Designing a minibinder for an Lrp/AsnC family regulator

The surface this binder covers is a stretch of helix and a neighboring strand, with their adjoining loops, on an Lrp/AsnC family transcriptional regulator from Eubacteriales. The binder is an 80-residue miniprotein that meets it with two helices. All structures and outcomes here are a prediction model's estimates, and none comes from an experiment.

Target, possibly one domain of the protein: MNNLSHKVLDILKADCRTPLEDISVMLGEDSVKIAAEIDKLQKDGVILKYMPVINWDKTDRQFVEAIIEVKVTPQKEEGFDTIAKNIYQYEEVRSVFLVSGMYDLLILAEAPTLKELALFVSEKLSVIDFVTATSTSFILKRYKQDGVIFEIPTRDRRLLVSP

Starting binder: VDEDDDEDYEEFLRFLRQFLDQFGDLYRSALRALRELRAEGDDDEDDEEEEEEFEEEMAEIGERAFRRRLRAFRRRLRRR

The two are predicted to dock like this:
């Protein structure tokens, strides 16, 4: 992956809707070349998806999210990967991480209601044979996610939009 | 007289403690979440009734999960 690729990725990470012509001006490169580079990054699996960050609290649609940490029986290296693969197949699961700490896997999951999310943990996650302990923390409020602040203090709005 | 029976009982106690710890964590966390996510509204008699219904539903979820895991535990014990 070359220097142009990294520069394009940096721009898209900050704002994935940056118009191609703006990227061209910012980098001093032909827009056809930049379009080809973005296409290559997608084909190579470097760029996987474009996703908005949504503040659901400002909508009528509600859902609940939880952080679930799982301890697994000590396994060969492939054992963690197998367990993670079984977990990320569930529609409720948004993220699965192998982590260092008291637990082995960290799972972000969501459901339309608290009851449904609790049911997911009790019926689908806790029955996995290699899981020996779980810790569940329901997310009560989202302050910042993926670099995006969900609540902007009124007195500081000029700092976020000023040139 | 049977040492296998004593070992099976101790394994059952370990199974029971593990289940209660895992489900107890889920239950306490979910109940707290119910209270905190609703607290932006009013505290009234409907809220207390909602909590009682949620606790009853969680108890049913726990009982179902326990019976499923107990059957799996007993199946493993017989294969020994």
């Amino acid at each position: 992956m070359n220097n142009l690729s990294h520069k394009v990725l940096d721009i898209l990470k900050a704002d994935c809707r940056t118009p191609l012509e703006d990227i061209s001006v910012m980098l001093g490169e032909d827009s056809v070349k930049i379009a080809a580079e973005i296409d290559k990054l997608q084909k190579d699996g470097v760029i996987l998806k474009y996703m908005p960050v949504i503040n659901w609290d400002k909508t009528d649609r509600q859902f609940v999210e939880a952080i679930i940490e799982v301890k697994v029986t000590p396994q060969k290296e492939e054992g963690f990967d197998t367990i993670a693969k079984n977990i990320y197949q569930y529609e409720e699961v948004r993220s699965v991480f192998l982590v260092s700490g008291m637990y082995d896997l960290l799972i972000l999951a969501e459901a339309p209601t608290l009851k449904e999310l609790a049911l997911f943990v009790s019926e689908k996650l806790s029955v996995i044979d290699f899981v020996t302990a779980t810790s569940t923390s329901f997310i009560l409020k989202r302050y910042k996610q993926d670099g995006v602040i969900f609540e902007i203090p009124t007195r500081d709005r000029r700092l976020l939009v000023s040139p | 007289v049977d040492e296998d029976d004593d070992e099976d009982y101790e394994e059952f106690l370990r199974f029971l403690r593990q289940f209660l710890d895992q489900f107890g964590d889920l239950y306490r966390s979910a109940l707290r979440a119910l209270r905190e996510l609703r607290a932006e509204g009013d505290d009234d008699e409907d809220d207390e009734e909602e909590e009682e219904e949620f606790e009853e539903e969680m108890a049913e979820i726990g009982e179902r999960a326990f019976r499923r895991r107990l059957r799996a535990f007993r199946r493993r014990l017989r294969r020994r």

At the outset, the binder's first helix runs along target residues T132 to F138 and reaches L114 and L140. Its second helix faces the target helix, from L114 to V127. Each round mutates the running best, initially the starting binder, and is compared with it.

Round 1. Problem: What do L34Y and E36R in the first helix do alongside F54Y in the second? Solution: The design ranks lower. Y34 leaves target L114 for V161, while R36 and Y54 keep their old partners, target L140 and L114. New contacts near the target's C-terminus apparently do not compensate, perhaps because leucine suits the greasy L114 patch better.

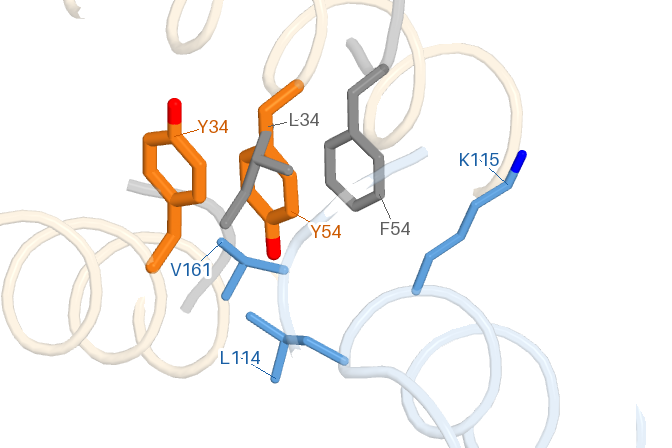
L34Y and F54Y near target L114, K115 and V161, with old side chains gray, new ones orange and target residues blue. Here and below, any dashes link polar atoms that lie close in one sampled model; the text goes by what most predictions agree on, which may be fewer bonds.

Round 2. Problem: How do Q18S and S29L fare in the first helix? Solution: They are predicted to be severely damaging, and the binder can no longer be placed reliably. Q18 and S29 had hydrogen-bonded to the target backbone at T132 and T136. A shorter serine may not reach, and leucine has no hydroxyl, but either mutation could be responsible.

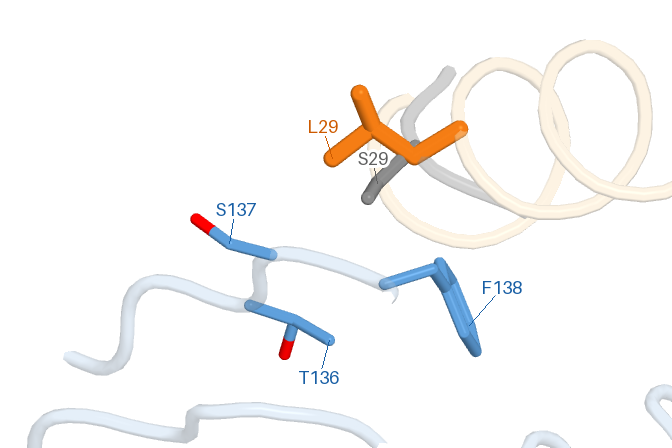
S29L beside target T136, S137 and F138.

Round 3. Problem: What happens with a glutamine in each helix, D25Q and R69Q? Solution: Computed binding goes up, and this becomes the running best. Q25 keeps the hydrogen bond to the target's T136 backbone and now lies against T136 as well as S135. Q69 trades contact with target V127 for a hydrogen bond to the S122 backbone, while binder Q22 gains hydrogen bonds to target T134. Neutral amides plausibly suit these exposed backbone groups.

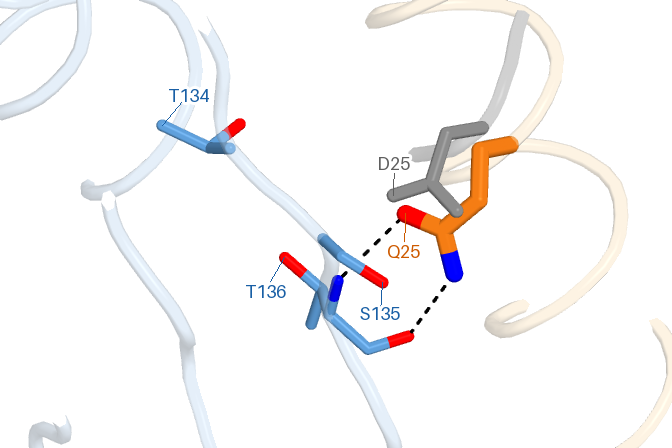
D25Q beside target T134, S135 and T136.

Round 4. Problem: What comes of the bulkier trio A33Y, A65Q and R68F? Solution: It is predicted to destabilize the complex greatly. Y33 extends beyond target L114 and F138 to V64, I139 and L140. However, Q65 only grazes target S122 and S126, F68 moves from target E123 to V127, and binder Q22 loses its bonds to T134. The combined bulk may shift the binder along the strand.

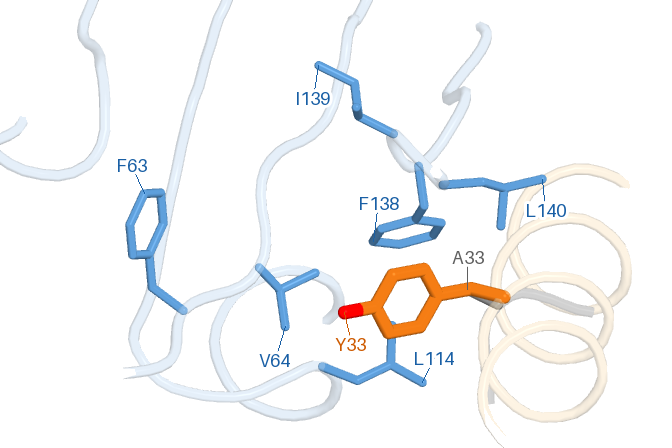
A33Y among target F63, V64, L114, F138, I139 and L140.

Round 5. Problem: What about A30P and L37F in the first helix, with R68K in the second? Solution: The variant ranks far lower, with no trustworthy placement on the target. The original residues touched target F138, L140 and E123, respectively. Proline is the natural suspect because it interrupts a helix's backbone hydrogen bonds, though it is not tested alone.

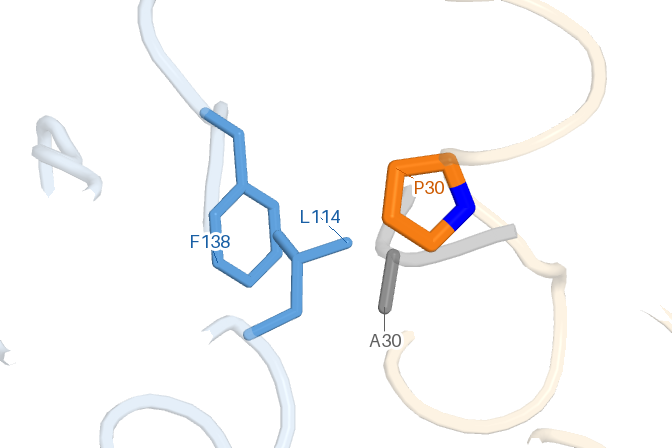
A30P near target L114 and F138, with the variant laid onto the earlier design's pose.

Round 6. Problem: How does the first helix take Q22I and L26Y? Solution: Computed binding goes down. Y26 keeps the leucine's partners, adds target L117 and hydrogen-bonds to the backbone of L114 and A118. I22 rests on target A133 but cannot replace the glutamine's bonds to T134, a loss that may outweigh the tyrosine's gains.

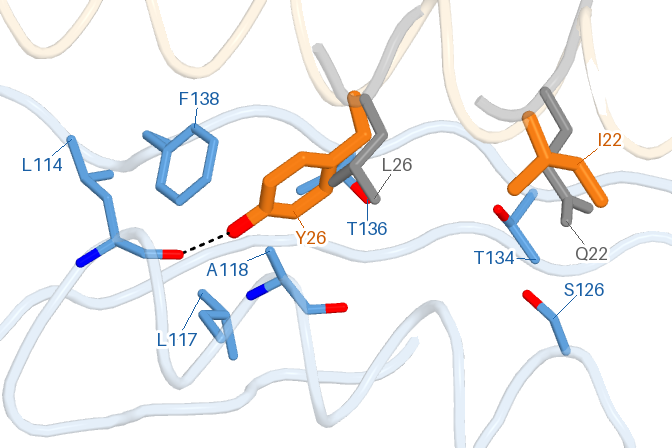
L26Y and Q22I among target L114, L117, A118, S126, T134, T136 and F138.

Round 7. Problem: What follows from E36D in the first helix and R64F in the second? Solution: The pair is predicted to be damaging. D36 still touches target L140. F64 stays against target E123 but, having no charge, gives up the arginine's salt bridge, which is the likeliest cost.

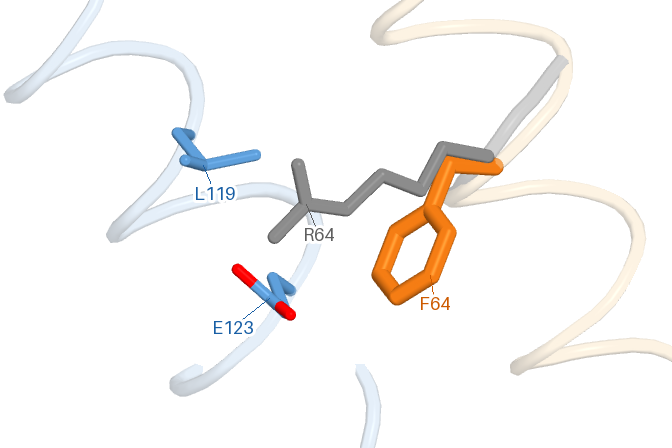
R64F beside target L119 and E123.

Round 8. Problem: Where do Q22Y and L37S, both in the first helix, leave the design? Solution: It ranks lower. Y22 contacts target S126 instead of bonding to T134, and the small, polar S37 lets go of target L140. Binder Q69 also loses its bond to target S122, so the cost may be spread across the interface.

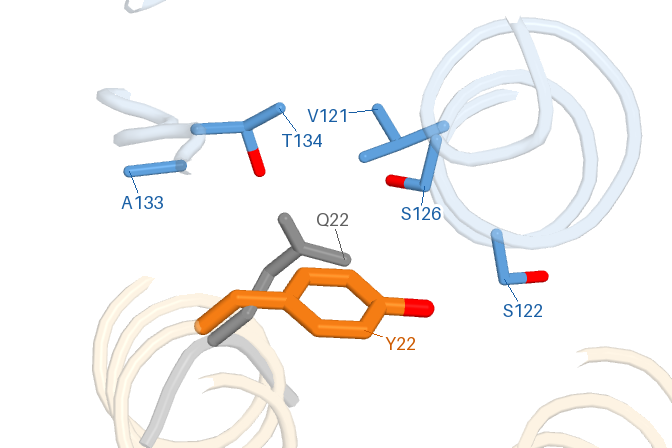
Q22Y near target V121, S122, S126, A133 and T134.

Round 9. Problem: What is the effect of shrinking one residue, S29A, and enlarging another, I61Y? Solution: Together they are predicted to destabilize the complex. A29 still touches target F138 but lacks the hydroxyl that bonded to the T136 backbone. Y61 keeps target L119 and loses K115, possibly because its ring fits poorly against the target helix.

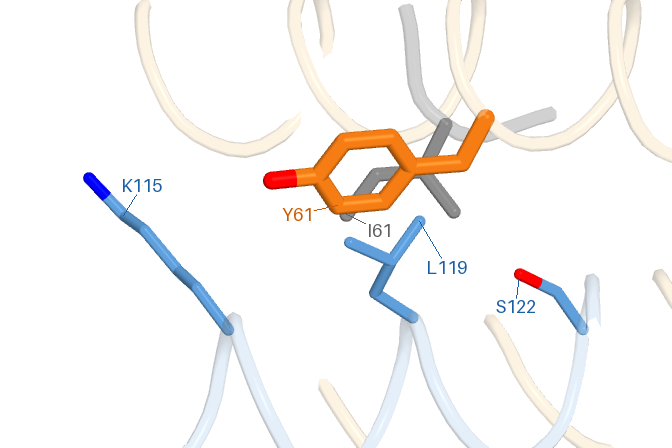
I61Y beside target K115, L119 and S122.

Round 10. Problem: What if Q22L accompanies Q25D, which restores the starting residue? Solution: Computed binding falls. L22 touches target T134 without hydrogen-bonding to it. D25 keeps the bond to the target's T136 backbone but lies against only S135. Both positions seem to engage the strand less fully.

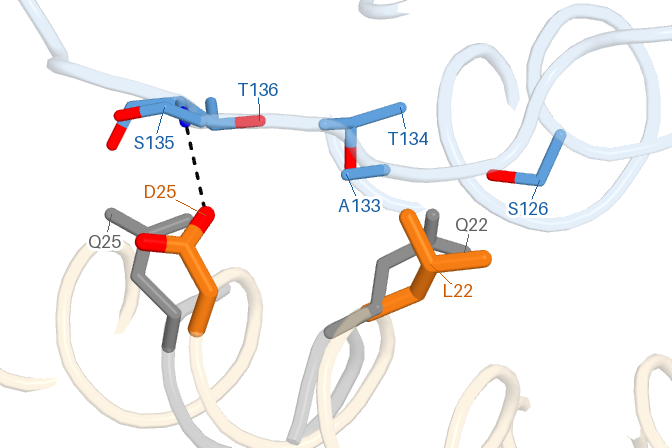
Q22L and Q25D near target S126, A133, T134, S135 and T136.

Round 11. Problem: How do Q22R and A30I play out in the first helix? Solution: This design ranks below the running best. R22 lies across target A133 and T134 without the glutamine's hydrogen bonds, so polarity alone seems insufficient. I30 meets target F138 just as alanine did, while binder F54 and M58 lose target L114 and A118, perhaps displaced by the extra bulk.

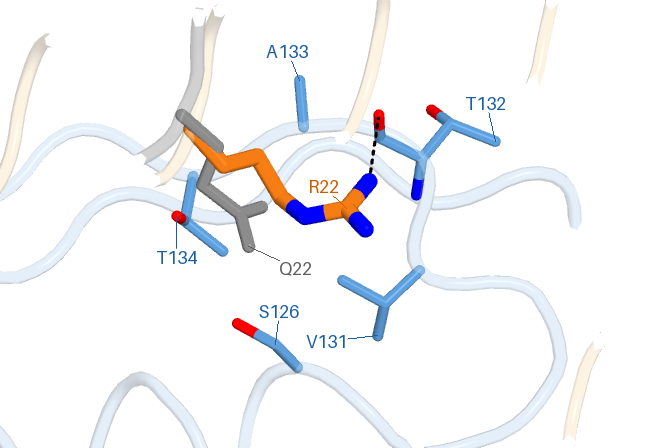
Q22R near target S126, V131, T132, A133 and T134.

Round 12. Problem: What do F12Y and Q22D in the first helix bring, together with I61V in the second? Solution: They are predicted to be advantageous, and all are carried forward. D22 sits against target A133 and T134 and keeps a bond to the T134 backbone, plausibly accepting it from a backbone NH. Binder S29 adds a bond to the target's F138 backbone. The smaller V61 retains target K115 and L119, and position 12 has no lasting target contact before or after. Credit cannot be divided among the three.

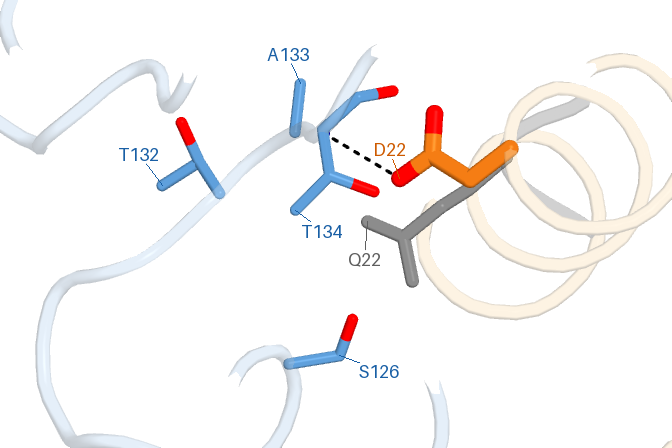
Q22D beside target S126, T132, A133 and T134.

Round 13. Problem: What happens with L16K in the first helix and A65G in the second? Solution: The variant ranks higher and becomes the running best. Position 16 stays off the target, and G65 merely brushes target S122 and E123, where alanine rested on S122. Binder E60 gains a salt bridge to target K115 and binder R64 reaches L119, while other contacts fade. Glycine may let the helix settle differently, but the contacts do not clearly explain the gain.

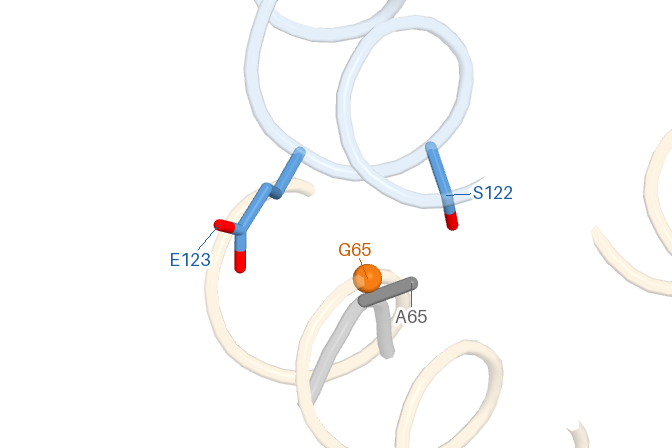
A65G beside target S122 and E123.

Round 14. Problem: How does the design respond to Q18K, F19I and E57K? Solution: Computed binding drops sharply. K18 shifts from target A133 to T132, and I19 loses the phenylalanine's faint contact with target S122. K57 remains against target K115, putting like charges together. Repulsion is a reasonable guess, although these modest contact changes do not account for so large a drop.

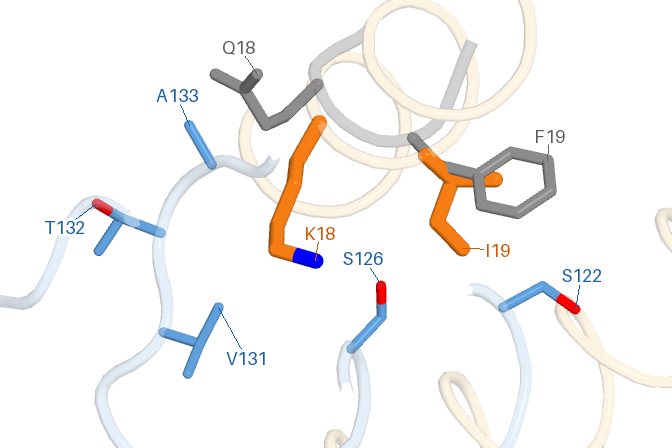
Q18K and F19I near target S122, S126, V131, T132 and A133.

Round 15. Problem: What results from A33L in the first helix and R68A in the second? Solution: The pair is predicted to be tolerated, ranking about level, and the running best stays. L33 adds target V64 and L140 to L114 and F138, while A68 still touches target E123. Binder L26 and L34 lose target V121 and L114, so gains and losses may cancel.

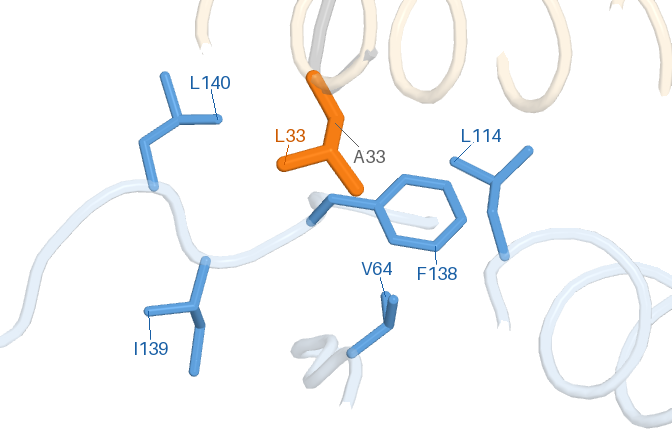
A33L among target V64, L114, F138, I139 and L140.

The best design overall comes from round 13 and carries F12Y, L16K, Q22D, D25Q, I61V, A65G and R69Q. It ranks far above the start, with a confidently predicted interface.

Final binder: VDEDDDEDYEEYLRFKRQFLDDFGQLYRSALRALRELRAEGDDDEDDEEEEEEFEEEMAEVGERGFRRQLRAFRRRLRRR

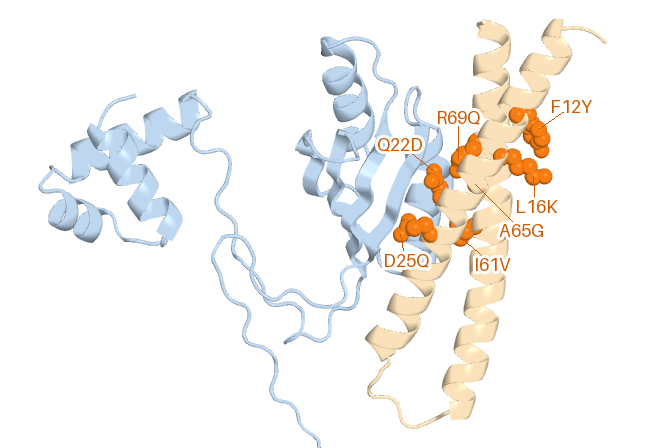
The final complex, with the target pale blue, the binder pale orange and side chains that differ from the start as orange spheres.

What does this target want? Since mutations always come in groups, single-position preferences are inferences. Along the target strand, the predictions favor binder side chains that hydrogen-bond to backbone: aspartate at 22 for T134, glutamine at 25 for T136, and serine at 29 for T136 and F138. Beside them, binder L26, A30, A33, L34 and L37 cover the target's nonpolar A118, V121, L114, F138 and L140, and leucine also appears acceptable at 33.

Against the target helix, the predictions favor compact residues at binder positions 61 and 65, glutamine at 69 for the S122 backbone, and complementary charges. Binder E57 and E60 face target K115, and binder R64 pairs with target E123.

The predictions disfavor designs with hydrophobic residues or arginine at binder position 22, or with S29 or Q18 replaced. Proline or isoleucine at 30, aromatic rings at 61 or 64, and lysine at 57 also appear only in lower-ranked designs. Extra contacts seem to offer little when the hydrogen bonds to the strand are lost.